The starting design was a 64-residue helical minibinder set against thiosulfate dehydrogenase from Deinococci.

Target sequence: MNRYLSVGIFAAGLGLCAVAAQPQSGGFTAAQATQGQAIYANHCASCHGAKLQGGAGPALSGSTFASTWESGGKTADDLYYIIHTQMPLTAPGSLSEAQYLSVTAYILQQNGYKPGNVALSSKNLKSVKLTKK

Starting binder sequence: GYSAEIQHELKVARLMYKNAKKRGDLTDEQDRLFREIEDKVRKGEKDEAKLKALLEEFRDTGLI

Predicted complex (target, then binder):
Amino acid sequence: MNRYLSVGIFAAGLGLCAVAAQPQSGGFTAAQATQGQAIYANHCASCHGAKLQGGAGPALSGSTFASTWESGGKTADDLYYIIHTQMPLTAPGSLSEAQYLSVTAYILQQNGYKPGNVALSSKNLKSVKLTKK
Amino acid sequence: GYSAEIQHELKVARLMYKNAKKRGDLTDEQDRLFREIEDKVRKGEKDEAKLKALLEEFRDTGLI
């Protein structure tokens, strides 16, 4: 049968392989950021603002985010660690690892980092550099 | 009493302070600012704008 000729279509699927080799831009997925938006709305927005503009807690976007997180060689690991260990203030560490990764991805996306094909995880947190685009 | 906004900001500041003390990473600046805020509250500070400015300064000592 045409299994090898279907591999010709499969080789034309090099576009799919090229998609699979997509650069690790941002180091999180759009699905994670979407899940993170819900986590943010439920657990973070009351203090940090629905648009990350700040309130009773500091802003998580704009010049405040840039000066705190984007000025000194920090990575998504540094941001994740602080969120995971200190937030929400009423019950620090109370969310799941997946929830903390998702809300971290959401905050990154809201600060202009682009999603890609690689999920944010314990394996790549240190590889996701926090720099201005 | 204080406005709802100031009451909310005070509640958040108190949680931030309590949690930082529990972690053992409260800075001298954070401790000084928080003590000033609580002293003004205890003495019945009427100027909410002054209290709000201190609360915002304390907020901005945190990374998150």
């Amino acid at each position: 049968m045409n299994r090898y000729l279907s591999v010709g279509i499969f080789a034309a699927g090099l576009g799919l392989c090229a998609v699979a080799a997509q650069p690790q831009s941002g180091g999180f997925t759009a699905a994670q950021a979407t899940q993170g938006q819900a986590i943010y709305a439920n657990h973070c927005a009351s203090c940090h603002g629905a648009k990350l503009q700040g309130g009773a807690g500091p802003a998580l976007s704009g010049s405040t985010f840039a000066s705190t997180w984007e000025s000194g060689g920090k990575t998504a690991d540094d941001l994740y660690y602080i969120i995971h260990t200190q937030m929400p203030l009423t019950a620090p560490g109370s969310l799941s690892e997946a929830q903390y990764l998702s809300v971290t991805a959401y905050i990154l996306q809201q600060n202009g980092y682009k999603p890609g094909n690689v999920a944010l995880s314990s394996k790549n947190l240190k590889s996701v550099k926090l720099t201005k685009k | 009493g204080y406005s709802a906004e100031i009451q909310h900001e005070l509640k958040v500041a108190r949680l931030m302070y309590k949690n930082a003390k529990k972690r053992g990473d409260l800075t001298d600046e954070q401790d000084r600012l928080f003590r000033e805020i609580e002293d003004k509250v205890r003495k019945g500070e009427k100027d909410e704008a002054k209290l709000k400015a201190l609360l915002e300064e304390f907020r901005d000592t945190g990374l998150i």

Along the binder's first helix, Glu9 and Val12 rested on target Ala56, Leu15 lay against target Leu89 and Thr90, Asn19 hydrogen-bonded to the Leu89 backbone, and Arg23 leaned on target Gln86. From the third helix, Arg59 hydrogen-bonded to the backbone of target Gly55 and ran along the loop from Ala56 to Pro58. In the binder's tail, Leu63 met target Trp69 and Ile82, while Ile64 nestled among target Leu60, Ile82, Ile83, Gln86 and Met87. All structures and binding changes described here came from a computational model and were not measured.

The first trial made D25N in a binder loop, where Asp25 only grazed target Gln86. In our computational screen, the substitution was predicted to leave binding unchanged. Asn25 kept the same faint contact, suggesting that the charge mattered little, and the starting sequence remained the working design.

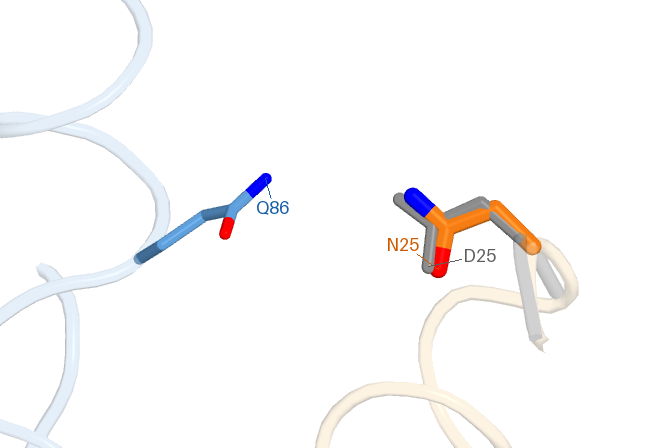
D25N beside target Gln86, with the old side chain in gray, the new one in orange and the target in blue. These views use one predicted model apiece and draw its polar contacts as dashes; the description keeps to bonds found in a majority of the models.

E9D shortened Glu9, which rested on target Ala56. In this variant, the modelled interaction was preserved. Asp9 scarcely reached Ala56, so the glutamate's contact had probably been worth little. The working design kept Glu9.

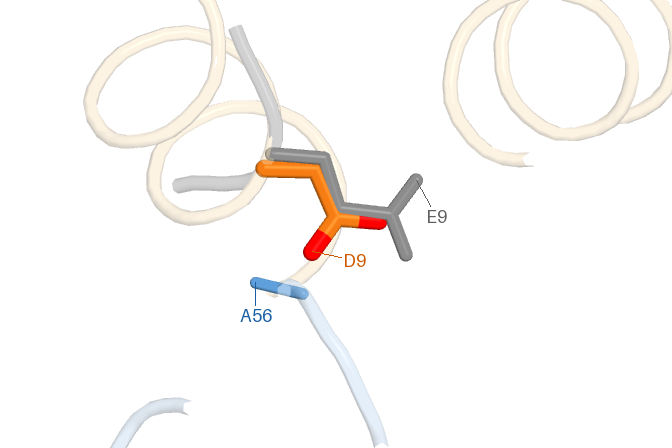
E9D shown with target Ala56.

R23E reversed the charge of Arg23, which leaned on target Gln86. If it were made, binding would probably be severely compromised. The model could not place this variant reliably, so its contacts offered no explanation, and it was dropped.

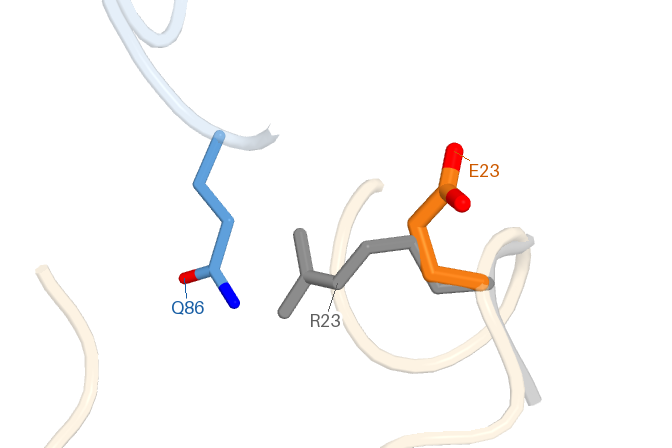
R23E and target Gln86, with the variant laid onto the earlier design's pose.

R23Q tried a neutral, polar side chain at the same contact with target Gln86. It was predicted to weaken binding greatly. Gln23 formed a hydrogen bond to the backbone of target Thr85, but this apparently could not replace arginine's reach or charge. Arg23 stayed.

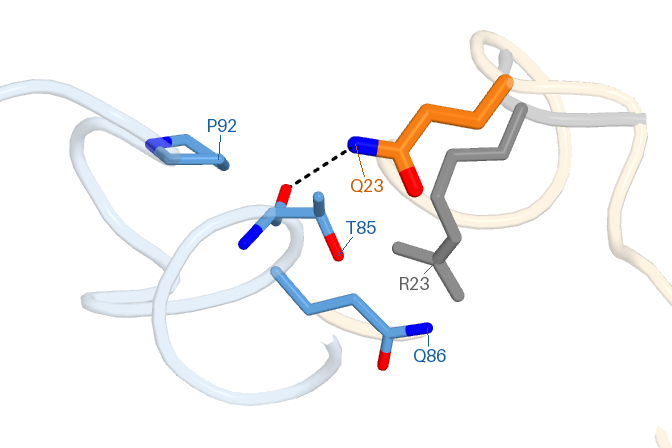
R23Q shown with target Thr85, Gln86 and Pro92.

R23I put a branched hydrophobic residue where arginine met target Gln86. The predicted interaction was weakened, and the substitution was set aside. Ile23 only brushed Gln86. The loss was smaller than with glutamate or glutamine, but all three results fitted a preference for a long, positively charged side chain.

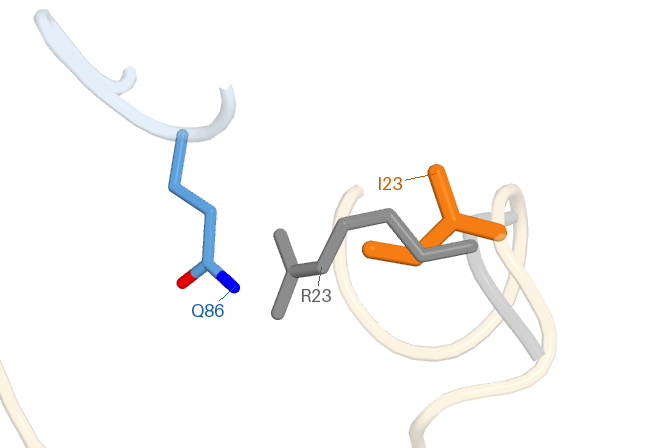
R23I shown with target Gln86.

E9Y exchanged the glutamate on target Ala56 for an aromatic residue. With this substitution, binding would probably be improved. Tyr9 lay against both Gly55 and Ala56 of the target and hydrogen-bonded to the Gly55 backbone. Such small residues leave a loop's backbone accessible, which likely suited a flat ring tipped with a hydroxyl. E9Y entered the working design.

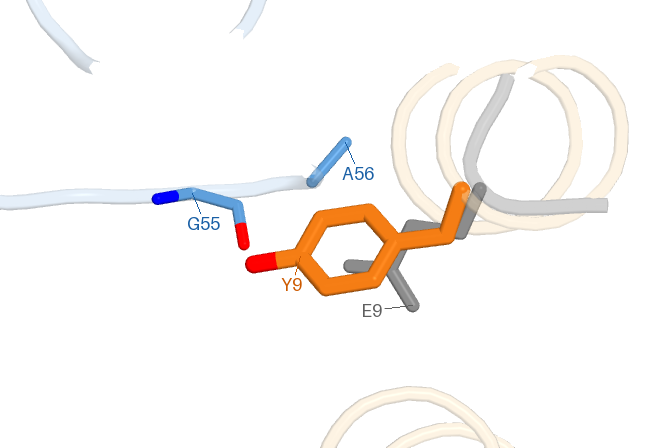
E9Y shown with target Gly55 and Ala56.

H8F changed the neighbouring His8, which hydrogen-bonded to the backbone of target Ser46. The screen predicted about the same binding as for the new working design. Phe8 lost the hydrogen bond but settled against target Ser46, Cys47 and Ala56, perhaps an even trade of polar contact for packing. His8 was retained.

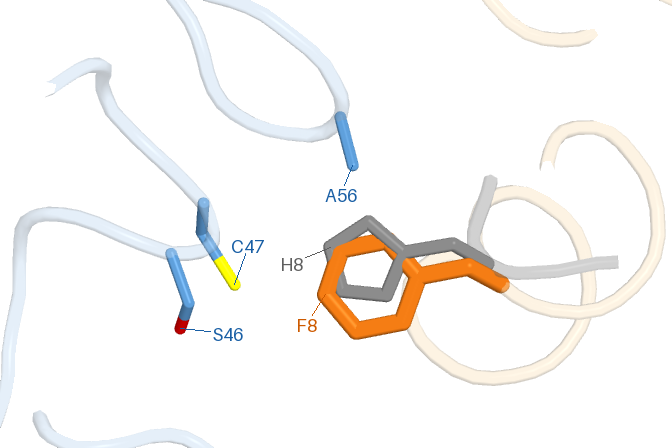
H8F shown with target Ser46, Cys47 and Ala56.

M16D replaced Met16, a first-helix residue in light contact with target Leu89. In this variant, the computed interaction was greatly weakened. Asp16 touched Leu89 just as lightly, so the contacts did not explain the loss. A charge beside a hydrophobic side chain may have been costly, and aspartate also favors helices much less than methionine does. Met16 stayed.

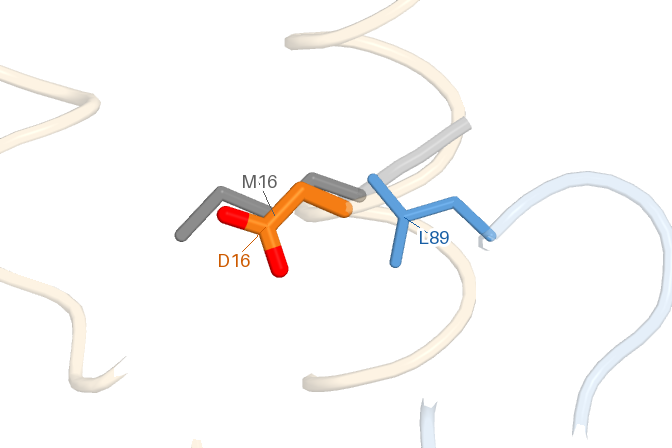
M16D shown with target Leu89.

K21R altered Lys21, which sat on the first helix without any lasting contact with the target. If it were made, binding would probably be untouched. Arg21 found no steady partner either, as might be expected of a conservative swap outside the interface, and it was not kept.

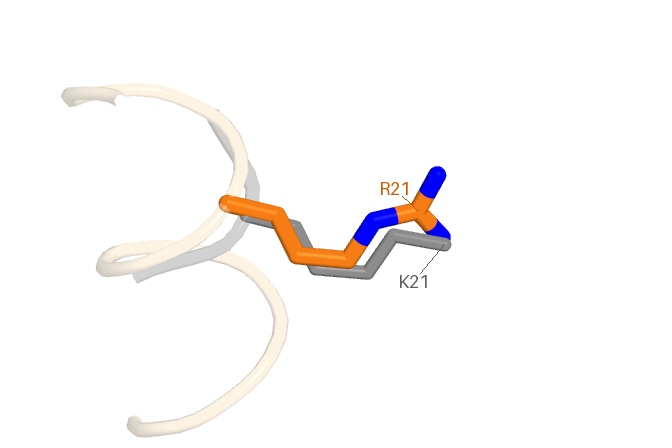
K21R, with no target residue close enough to be drawn.

G62Y added a large side chain at Gly62, a tail residue with no persistent target contact. It was predicted to strengthen binding and joined E9Y in the working design. Tyr62 itself only skimmed target Pro58, but binder Met16 now packed against target Leu89, and binder Leu63 gained target Thr68. The benefit may therefore have been indirect, with the loss of a flexible glycine steadying the tail and adjusting how the binder sat.

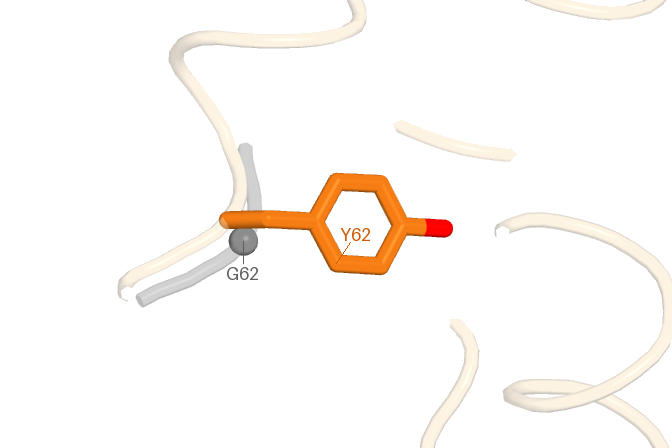
G62Y, with no target residue near enough to show.

Y62H put a smaller ring in place of the tyrosine that skimmed target Pro58. The modelled interaction was preserved. His62 made the same marginal contact, and binder Ile64 regained a contact with target Gln86 that had lapsed in the working design. This fitted the idea that replacing glycine mattered more than the particular ring. Tyr62 was kept.

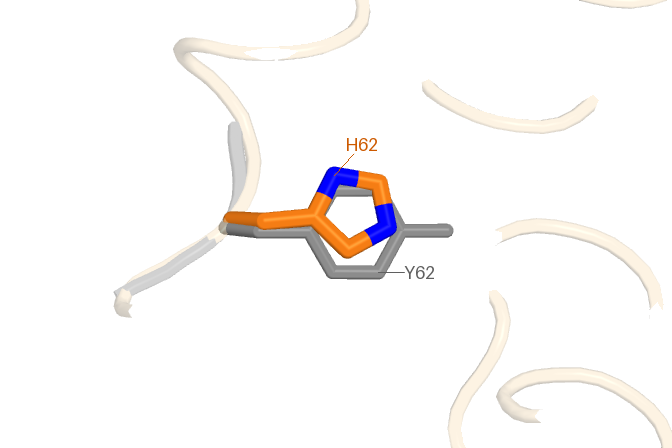
Y62H, with no target residue within drawing range.

L15M substituted a more flexible hydrophobic residue for Leu15, which in the working design lay against target Leu89. Binding would probably be unaffected by this change. Met15 reached target Thr90 as well as Leu89, and binder Ile64 again met target Gln86. The added contacts seemed to bring no net benefit, so Leu15 remained.

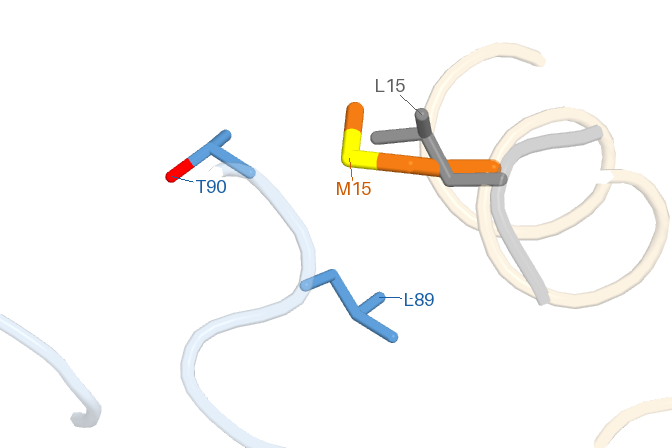
L15M shown with target Leu89 and Thr90.

L15G removed altogether the side chain that lay against target Leu89. The screen predicted essentially unchanged binding. Gly15 hardly touched Leu89, but binder Val12 now packed against it, and Ile64 met target Gln86. Val12 may have compensated, or Leu15 may simply have contributed little. The substitution was not carried forward.

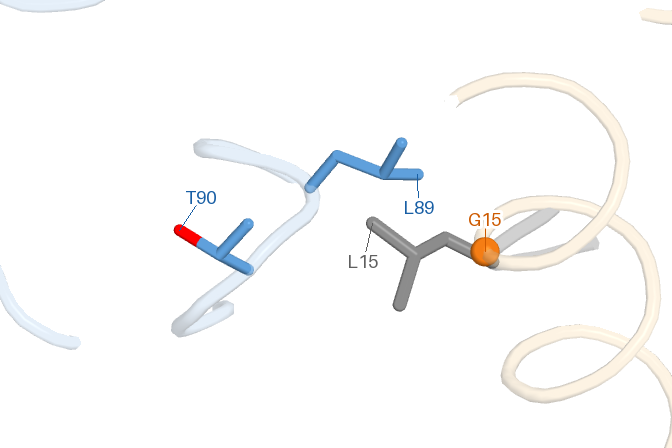
L15G shown with target Leu89 and Thr90.

L63P changed the tail leucine that contacted target Thr68, Trp69 and Ile82. In this variant, the predicted interaction held steady. Pro63 lost Thr68 but stayed against Trp69 and Ile82, and its backbone hydrogen-bonded to Trp69. Loops often accommodate proline, and the new bond plausibly offset the lost packing. The working design kept Leu63.

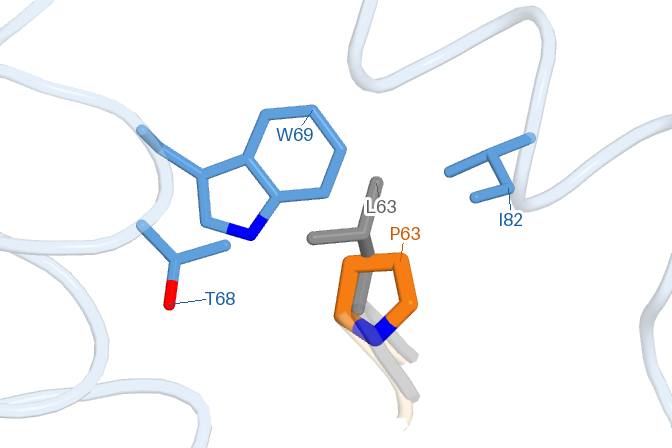
L63P shown with target Thr68, Trp69 and Ile82.

L63M offered a longer side chain to the same patch of target Thr68, Trp69 and Ile82. If it were made, binding would probably be much the same. Met63 kept those partners and added target Lys74, while binder Ile64 met target Gln86. Nonpolar cover over Trp69 and Ile82, common to leucine, proline and methionine, seemed sufficient. Leu63 again stayed.

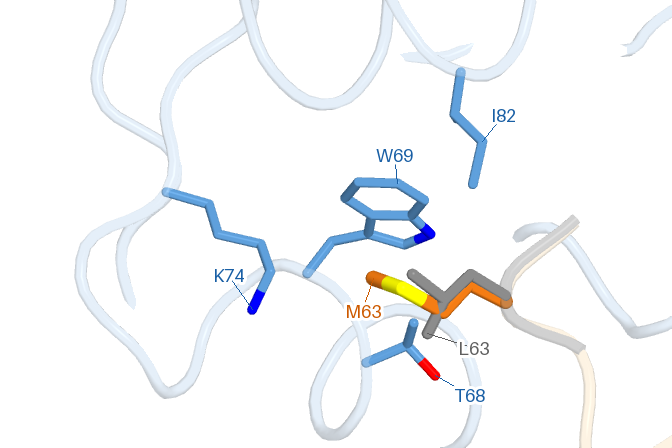
L63M shown with target Thr68, Trp69, Lys74 and Ile82.

L15Q introduced a polar amide where leucine touched target Leu89. It was predicted to leave binding unchanged and was not adopted. Gln15 still lay against Leu89, and the contact between binder Ile64 and target Gln86 reappeared. The position evidently did not need a fully hydrophobic residue.

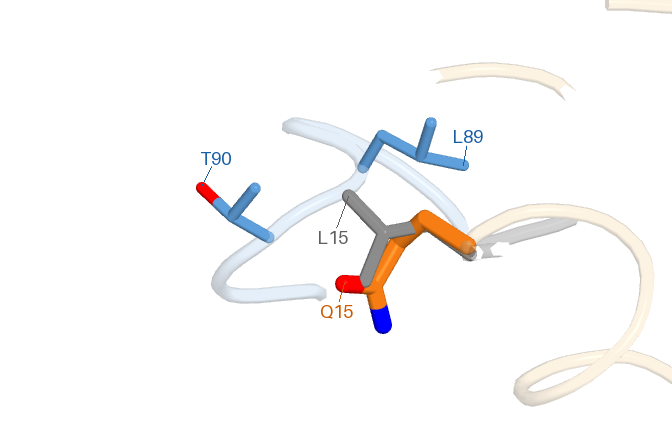
L15Q shown with target Leu89 and Thr90.

R23P placed proline in the first helix, where Arg23 still leaned on target Gln86. The modelled interaction was greatly weakened, and the variant was discarded. Pro23 made no lasting target contact. Proline may have disturbed the helix, but the loss of arginine's length and charge was the likely cause shared by every substitution here.

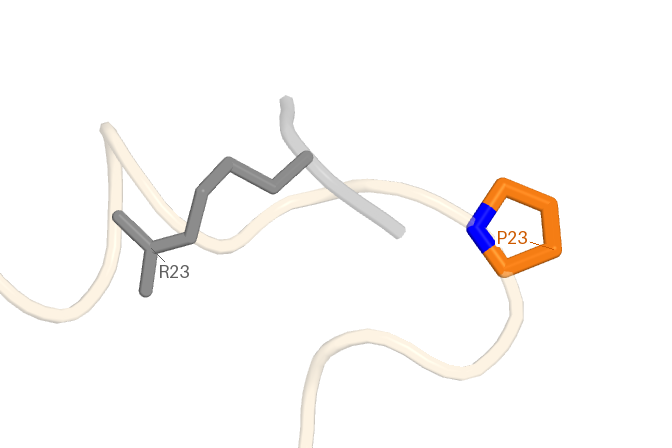
R23P, with the old binder laid onto the new pose and no target residue close enough to be drawn.

L15K brought a positive charge to the leucine's place beside target Leu89. With this substitution, binding would probably be unaltered. Lys15 lay along target Leu89 and Thr90, while binder Val12 gained Leu89 and Ile64 regained target Gln86. Lysine's hydrocarbon stem could presumably pack while its charged tip stayed in water. Leu15 was retained.

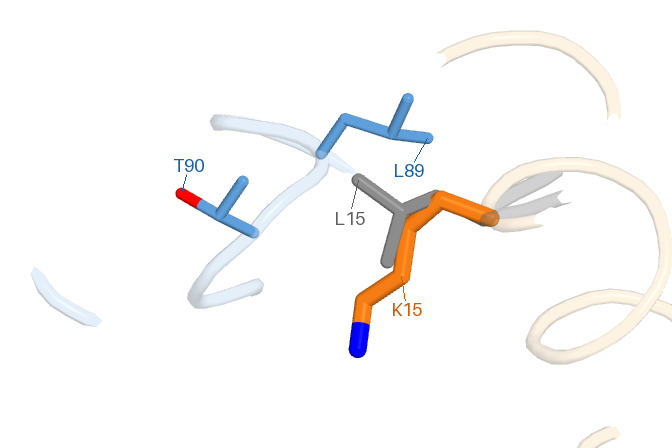
L15K shown with target Leu89 and Thr90.

The best design overall was E9Y/G62Y, which had a confidently modelled interface and was predicted to bind far better than the start.

Final binder sequence: GYSAEIQHYLKVARLMYKNAKKRGDLTDEQDRLFREIEDKVRKGEKDEAKLKALLEEFRDTYLI

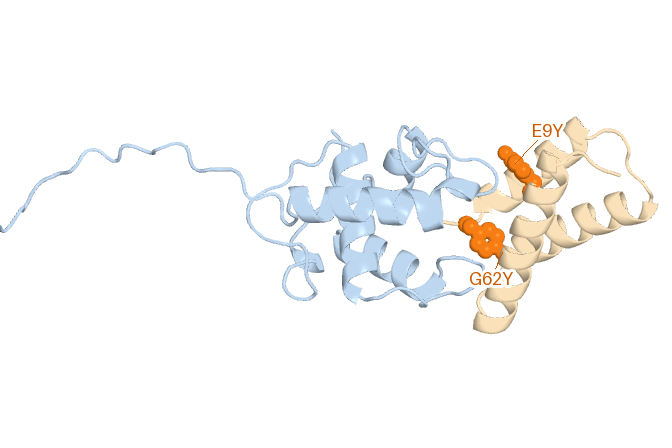
The whole final complex, with the target in pale blue, the binder in pale orange and the E9Y/G62Y side chains as orange spheres.

Taken together, the predictions favored a binder that covered the target's Gly55 to Pro58 loop, the stretch from Gln86 to Leu89, and the hydrophobic patch around Trp69 and Ile82. At binder position 9 they preferred tyrosine, which could both pack and hydrogen-bond against the loop, over either acidic residue. At position 62 they preferred tyrosine or histidine to glycine, despite little direct contact. Arginine was the best residue tried at 23, and methionine fared far better than aspartate at 16. Position 63 accepted each nonpolar residue tried. Binder Val12, Asn19, Arg59 and Ile64 also carried the modelled interface, through nonpolar packing and hydrogen bonds to the target's backbone, but they were never varied, so their requirements remained untested.

The predictions left room at binder position 15, which tolerated everything from glycine to lysine despite touching the target, and for the single substitutions tried at 8, 21 and 25. What they argued against was placing aspartate at 16, beside target Leu89, or giving up Arg23, even in exchange for a new hydrogen bond.